# Reshaping a nanobody against an archaeal repeat protein

The target was an archaeal tetratrico peptide repeat group 5 domain-containing protein.

Target sequence: MKSLNNIIEEAWKYQDKPEIMLKIFQEPYDDFSENAAYLFEYANVLDFLGKETEAIPLYQKAIKLGLPGKMKIQAEMQLGSSLSVIGEHESAIAILDGVYKDTADPASLEFLCIALFRSGQADKALKYALNFILSSNQGMLPEYSRALSDYVNEIK

Starting nanobody, numbered sequentially rather than by an antibody scheme: QVQLVESGGGSVQAGGSLRLSCAASGSIFGIKSMGWYRQAPGKQRELVAAIFGFGRIYYADFVKGRFTISRDNAKNTVYLQMNSLKPEDTAVYYCKARAYTGIGSADLEDYWGQGTQVTVSS

Folding the sequences together gives this model.
């Protein structure tokens, strides 16, 4: 039986040949269908190939089965991104908002803002981004932070 | 419209090093991967290394630890550090990115650079 690492390495060798890449993951599916890490990596391949609709249930099952810390966060971000791409905006925003609130991770904020933009909530996306700038220690001159805070508070 | 611009190619002696850079410009969004391919005269283009949006890295077997790929997400730039260069590494090196065509687009496209020449002399 191939190890998961061997499956992953072999599949990505064929990243320019989608059918071979998918077959490498599909063949051992019965041996790994309840393995959270396998489902996560299979979903990543589907997402890379632009098959987000197929990736989503695999991300969801991987999360439900249990992923360790960082891998769970990555799966939730990828799930949110996939949902946003296929137009499931409320679900994408809910997951990404949860990840951002739990982690304060700048990458999750980026995905959240993109999902908000795609859903027609560009002003909310701008508000989140500006609040991040206000809260960051990125060398902003102090005399401008109050003006920016006032502008952000004017955004609905 | 996305453009990939490679730099850092040139001529070196065997055992030398080069660092390639590839900067993406234009409305590039949702990068799924960035990476490097190479093509020697009379040969087919072959994958050298790639880095994916979730951080997974792939190296072709012939790299054998001599090359390192990295990415600066803030600049949409990928780098290939090439050490211990051999004459067999002589090729045109191409940058490739797989990404969405725009922030509101579901269209996923492959973008290619124009290539940068790497020449390794004995």
């Amino acid at each position: 039986m191939k190890s998961l690492n061997n499956i992953i390495e072999e599949a990505w060798k064929y990243q320019d040949k989608p059918e071979i890449m998918l077959k490498i993951f599909q063949e051992p599916y019965d041996d790994f269908s309840e393995n959270a890490a396998y489902l996560f990596e299979y979903a990543n391949v589907l997402d890379f190939l632009g098959k987000e609709t197929e990736a989503i249930p695999l991300y969801q099952k991987a999360i439900k089965l249990g992923l360790p810390g960082k891998m769970k966060i990555q799966a939730e971000m990828q799930l949110g991104s996939s949902l946003s791409v296929i137009g499931e905006h409320e679900s994408a925003i809910a997951i990404l908002d949860g990840v951002y609130k739990d982690t304060a991770d700048p990458a999750s904020l980026e995905f959240l803002c993109i999902a908000l933009f795609r859903s027609g909530q560009a002003d909310k996306a701008l508000k989140y981004a500006l609040n991040f700038i206000l809260s960051s220690n990125q060398g902003m001159l102090p005399e401008y932070s109050r003006a920016l805070s006032d502008y952000v508070n004017e955004i609905k | 419209q996305v453009q990939l611009v490679e730099s850092g190619g040139g001529s070196v002696q065997a055992g030398g090093s080069l660092r390639l850079s590839c900067a993406a410009s234009g409305s590039i969004f949702g990068i799924k991967s960035m990476g490097w391919y190479r093509q020697a005269p009379g040969k087919q283009r072959e994958l050298v290394a790639a880095i994916f949006g979730f951080g997974r890295i792939y190296y072709a077997d012939f790299v054998k630890g001599r090359f390192t790929i990295s990415r600066d997400n803030a600049k949409n730039t990928v780098y290939l550090q090439m050490n211990s260069l051999k004459p067999e590494d002589t090729a045109v090196y191409y940058c490739k990115a797989r990404a969405y065509t725009g922030i509101g687009s579901a269209d996923l496209e492959d973008y290619w650079g124009q290539g940068t020449q790497v020449t390794v002399s004995s």

All structures and outcomes here were predicted by computer, not measured.

## 1. F52N and R56V

In the binder's CDR2 loop, F52 rested against target W12, Q15 and F48, while R56 touched target I8 and W12 and formed a salt bridge with E41. Replacing both brought a large predicted loss. The variant could not be placed reliably, perhaps because it gave up both nonpolar surface and a charge pair.

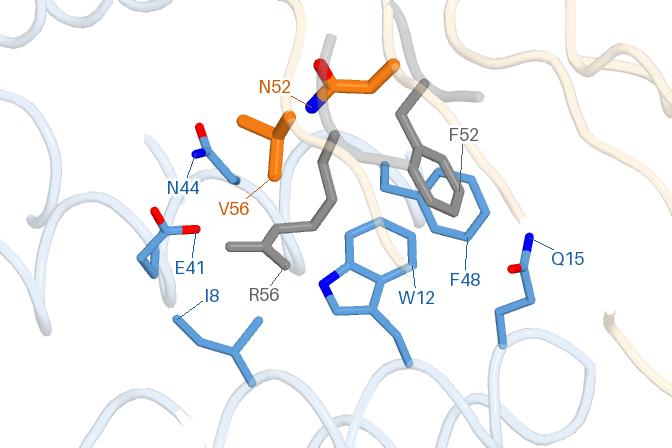
F52N and R56V near target W12, E41 and F48, with old side chains gray, new ones orange and target residues blue. Each close-up shows one of several predicted models, with close polar atoms joined by dashes; the discussion ignores those that don't recur across predictions.

## 2. S33N and R98Y

Binder S33 grazed target F48, and binder R98 leaned on the same ring. The predicted loss was large. No dependable binding arrangement emerged, leaving each substitution's share unclear.

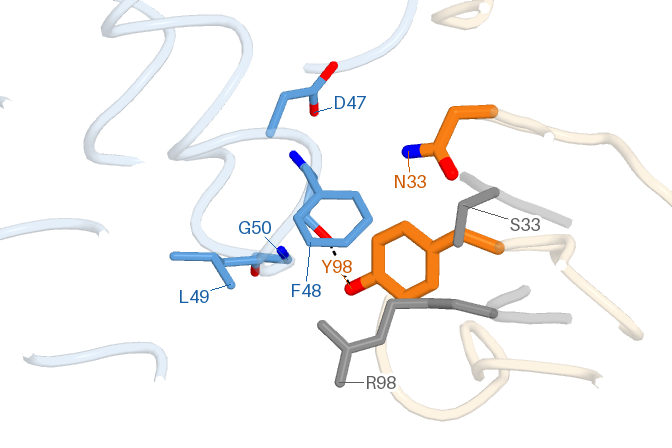
S33N and R98Y beside target D47, F48, L49 and G50.

## 3. F52I, R98L, Y100L and E109K

Binder F52 and R98 both touched target F48, Y100 hydrogen-bonded to target E52 and lay against V85, and binder E109 had no stable partner. This set produced a large predicted loss, with no trustworthy complex to explain it.

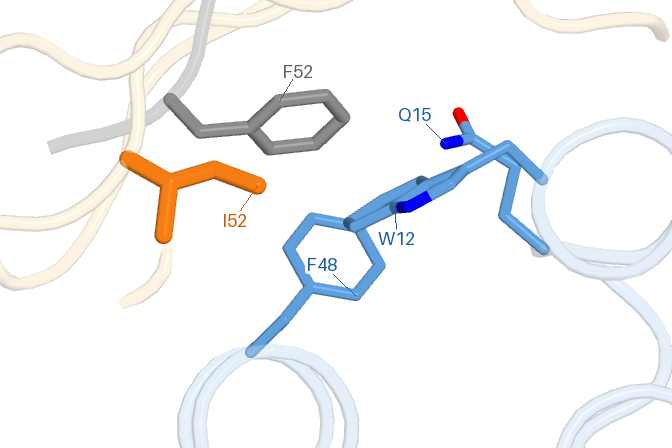
F52I among target W12, Q15 and F48.

## 4. F29L, K32R, Y58N and Y100F

Binder F29 contacted target I114 and R118, K32 paired with target D47 and E52, Y58 covered target W12 and K13, and Y100 bonded to target E52. A large predicted loss followed, and the binder's placement became uncertain. Removing the Y58 ring or the Y100 hydroxyl may have contributed.

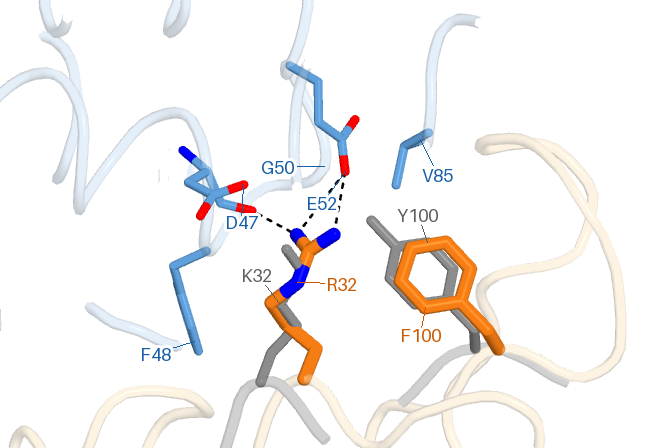
K32R and Y100F near target D47, E52 and V85.

## 5. F29E, S33M, F52T and R98I

Binder F29 sat against target I114 and R118, while the other replaced residues gathered around target F48. The variant suffered a large predicted loss and found no convincing fit. Trading phenylalanines for charged or polar groups plausibly cost hydrophobic packing.

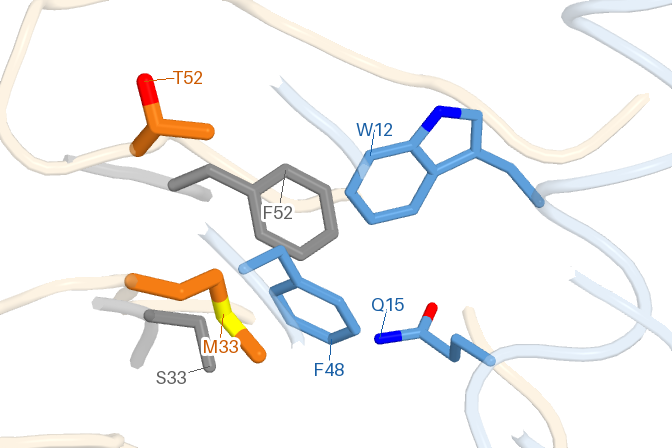
F52T and S33M beside target W12, Q15 and F48.

## 6. S33K and F52S

Binder S33 lay at the edge of target F48, and F52 spanned target W12, Q15 and F48. The result was a large predicted loss without a reliable complex. A charged lysine and a tiny serine may have been poor company for the target's aromatic rings.

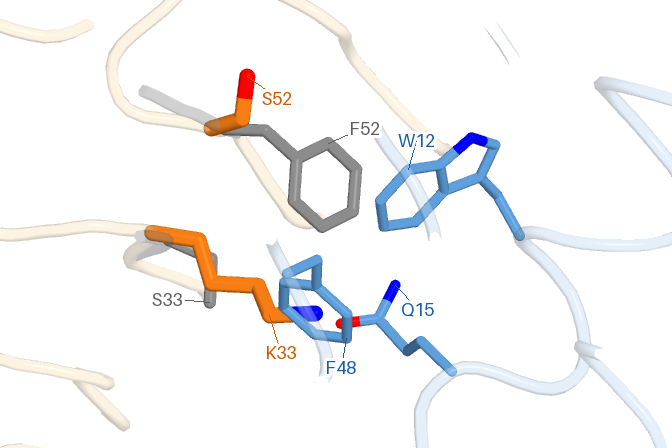
S33K and F52S, overlaid on the earlier design's pose, near target W12, Q15 and F48.

## 7. Y58H and R98S

Binder Y58 lay across target W12 and K13, and R98 met target F48. Changing them caused a large predicted loss. The geometry was unresolved, though both replacements were smaller and may have covered less of the target.

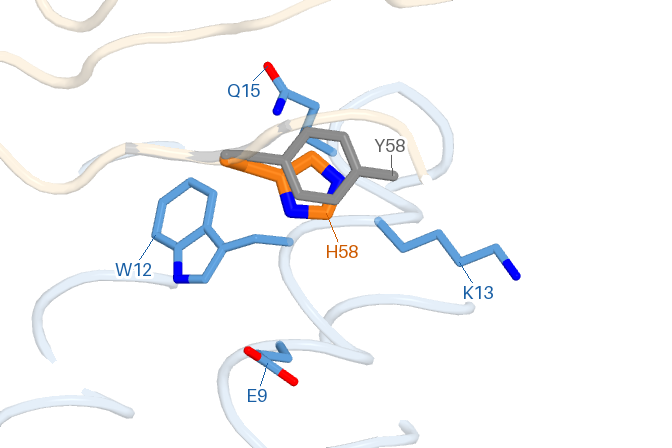
Y58H, overlaid on the earlier design's pose, beside target W12 and K13.

## 8. F29D, K32Y, R98Q and A106H

Binder F29 touched target I114 and R118, K32 bridged target D47 and E52, R98 met target F48, and A106 brushed target V85. Together the substitutions gave a large predicted loss and no credible placement. Removing positive charge near the target's acids was one possible cause.

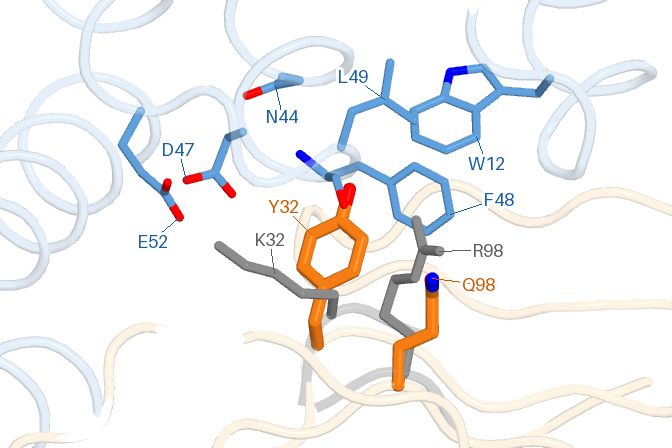
K32Y and R98Q, overlaid on the earlier design's pose, near target D47, F48 and E52.

## 9. G104F and E109K

Neither G104 nor E109, both in the binder's CDR3, touched the target consistently. This variant delivered a predicted gain and replaced the starting design as the running best.

The new F104 settled against target F117 and R118, while K109 had no steady partner. Binder R98 gained a hydrogen bond to the backbone of target F48, and K32 lost its contact with that residue and its bond to the target D47 backbone. The added aromatic packing was the likelier cause, although neither substitution was tested alone.

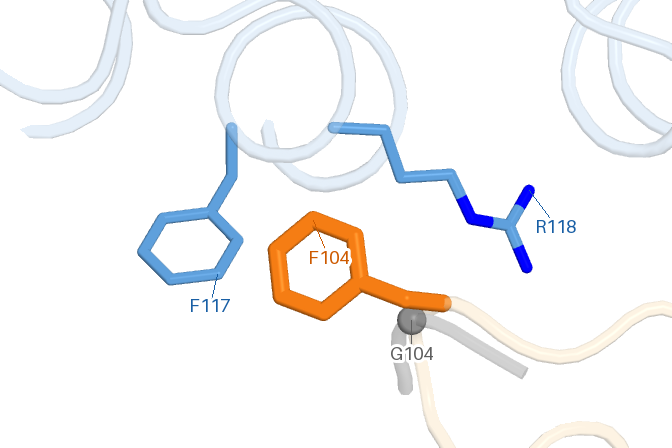
G104F beside target F117 and R118.

## 10. G53H and Y100R

Binder G53 had no regular contact, whereas Y100 engaged target E52 and V85. The prediction was essentially unchanged, so the running best stayed.

H53 hydrogen-bonded to target D47 and Q78, and R100 formed a salt bridge with target E52 while still touching V85. Polar groups must shed water to pair up, which may have offset the new bonds.

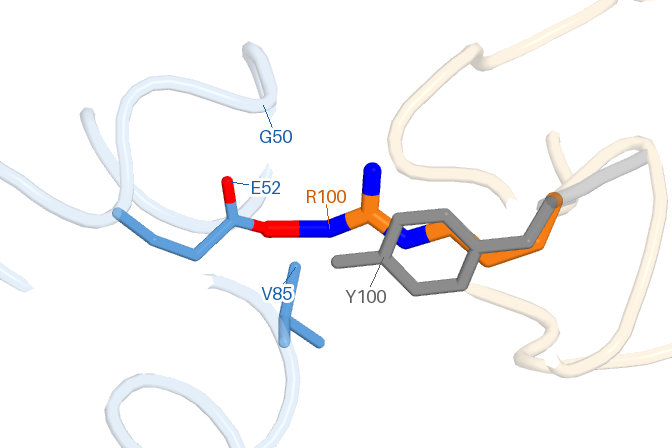
Y100R near target G50, E52 and V85.

## 11. I103V and L108D

Binder I103 nestled against target I114 and F117, its backbone bonding to R118, while binder L108 rested on target G50. The pair incurred a large predicted loss, with no dependable structure. Shortening one hydrophobic side chain and charging another may have loosened CDR3's hold.

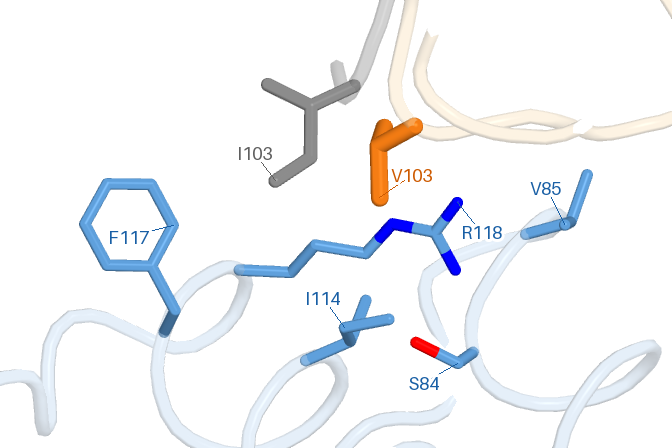
I103V, overlaid on the earlier design's pose, near target I114, F117 and R118.

## 12. A50G, F54Y, Y58T and F104W

Binder A50 skimmed target Q15, F54 touched target W12 and N44, Y58 covered target W12 and K13, and F104 met target F117 and R118. The outcome was a predicted loss.

Y54 shifted to target Q74, M77 and Q78, hydrogen-bonding to the last. T58 reached only target W12, binder G50 made no steady contact, and W104 kept its predecessor's partners. Binder D110 also came close to target D16. Thinner packing around W12 and repulsion between these acids could both have mattered.

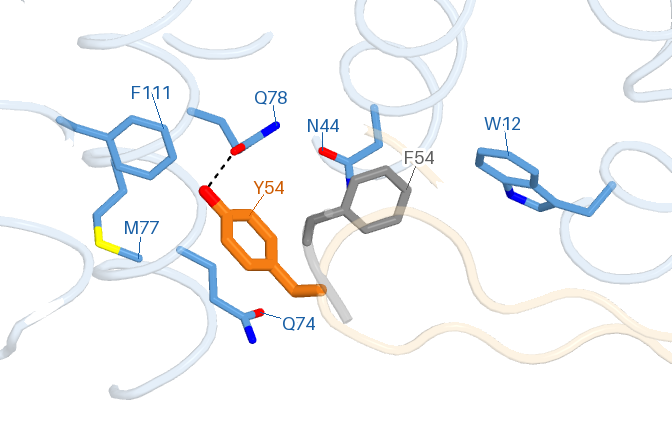
F54Y among target W12, N44, Q74, M77 and Q78.

## 13. Y58W and Y100V

Binder Y58 contacted target W12 and K13, and Y100 reached target E52 and V85. This combination registered a predicted loss.

W58 kept the same partners, but V100 fell out of contact, and several contacts shifted elsewhere. Valine was probably too short for the site and offered no side-chain hydrogen bond, though the bulkier W58 could also have contributed.

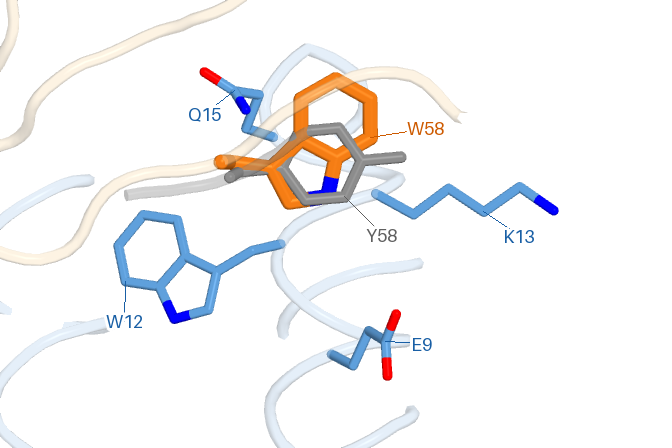
Y58W beside target W12 and K13.

## 14. I31V, F52I, G53H and Y100R

Binder I31 and G53 lacked stable contacts, F52 touched target W12, Q15 and F48, and Y100 engaged target E52 and V85. A predicted gain made this the running best, carrying all four substitutions forward.

I52 retained target W12 and F48, H53 bonded to target D47 and Q78, and R100 paired with target E52, while V31 stayed out of contact. Binder K32 regained its bond to the target D47 backbone, R98 let go of target F48, and R56 left target I8.

Since G53H with Y100R had been neutral, I31V, F52I or both apparently made the difference. Perhaps the smaller isoleucine accommodated its new histidine neighbor better, but the contacts did not settle this.

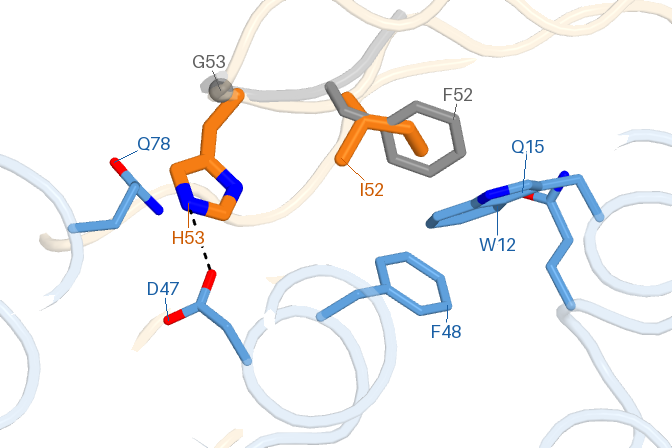
F52I and G53H near target W12, D47, F48 and Q78.

## 15. I52S, R56S, Y58F and R100K

Binder I52, R56 and Y58 surrounded target W12, with I52 also touching target F48 and R56 pairing with target E41. R100 met target E52 and V85. The substitutions led to a large predicted loss.

The contacts with target W12 survived, but S52 lost F48, S56 lost E41 and K100 lost V85. Binder K32 and H53 also shed bonds to the target's acids, although F54 gained partners. The smaller side chains probably could not span as much of the surface.

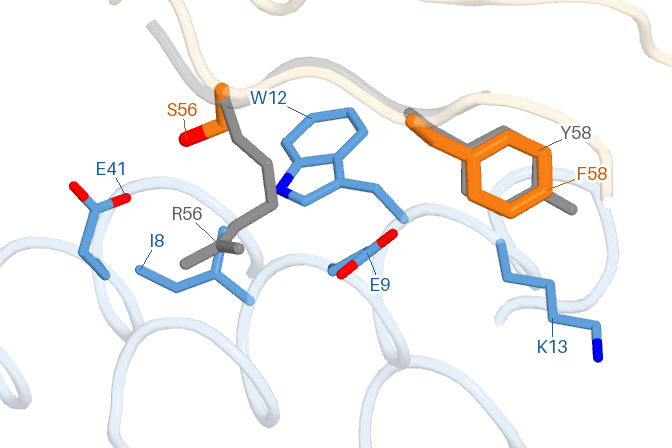
Y58F and R56S near target W12, K13 and E41, with the old binder overlaid on the new pose.

## 16. S33L and R56T

Binder S33 now sat against target F48, and R56 engaged target W12 and E41. The predicted loss was large.

L33 still touched target F48, but T56 had no steady partner. Binder K32 lost its salt bridge to target E52, and Y37 switched its hydrogen bond from target D16 to Q15. Losing arginine's reach and charge was a likely cause, possibly compounded by crowding from leucine.

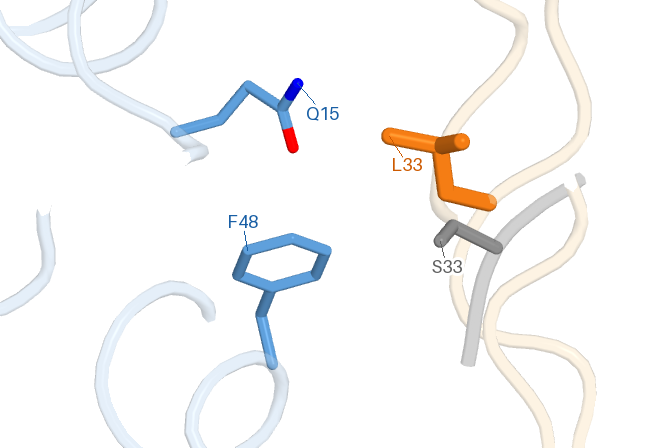
S33L beside target Q15 and F48.

## What the predictions favor

The best design was variant 14, carrying I31V, F52I, G53H, Y100R, G104F and E109K. It showed a large predicted gain over the start, with moderate confidence in its modelled interface.

Final sequence: QVQLVESGGGSVQAGGSLRLSCAASGSIFGVKSMGWYRQAPGKQRELVAAIIHFGRIYYADFVKGRFTISRDNAKNTVYLQMNSLKPEDTAVYYCKARARTGIFSADLKDYWGQGTQVTVSS

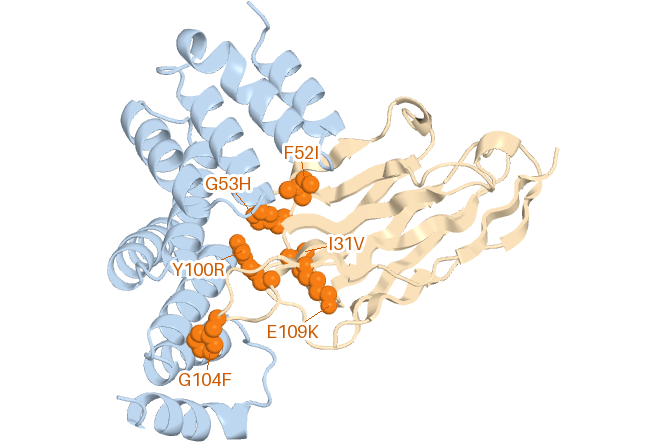
The final complex, with the target pale blue, the binder pale orange and side chains that differ from the start as orange spheres.

Around target W12 and F48, the predictions favor a hydrophobic side chain at binder position 52, with F54 and Y58 alongside. Near target I114, F117 and R118, they favor binder I103 and an aromatic ring at 104, while L108 covers target G50.

For the target's acids, they favor long, positive binder side chains: K32 for D47 and E52, R56 for E41, K96 for D16 and R100 for E52. Tyrosine also served at 100, and binder Y37 and H53 supplied hydrogen bonds.

They disfavor small polar residues at binder position 52, short ones at 56 or 100, added bulk at 33 and an acid at 108. Every variant replacing R98 also lost ground, despite its lack of steady contacts in the final design. These substitutions all came in combinations, so each warning remains an inference.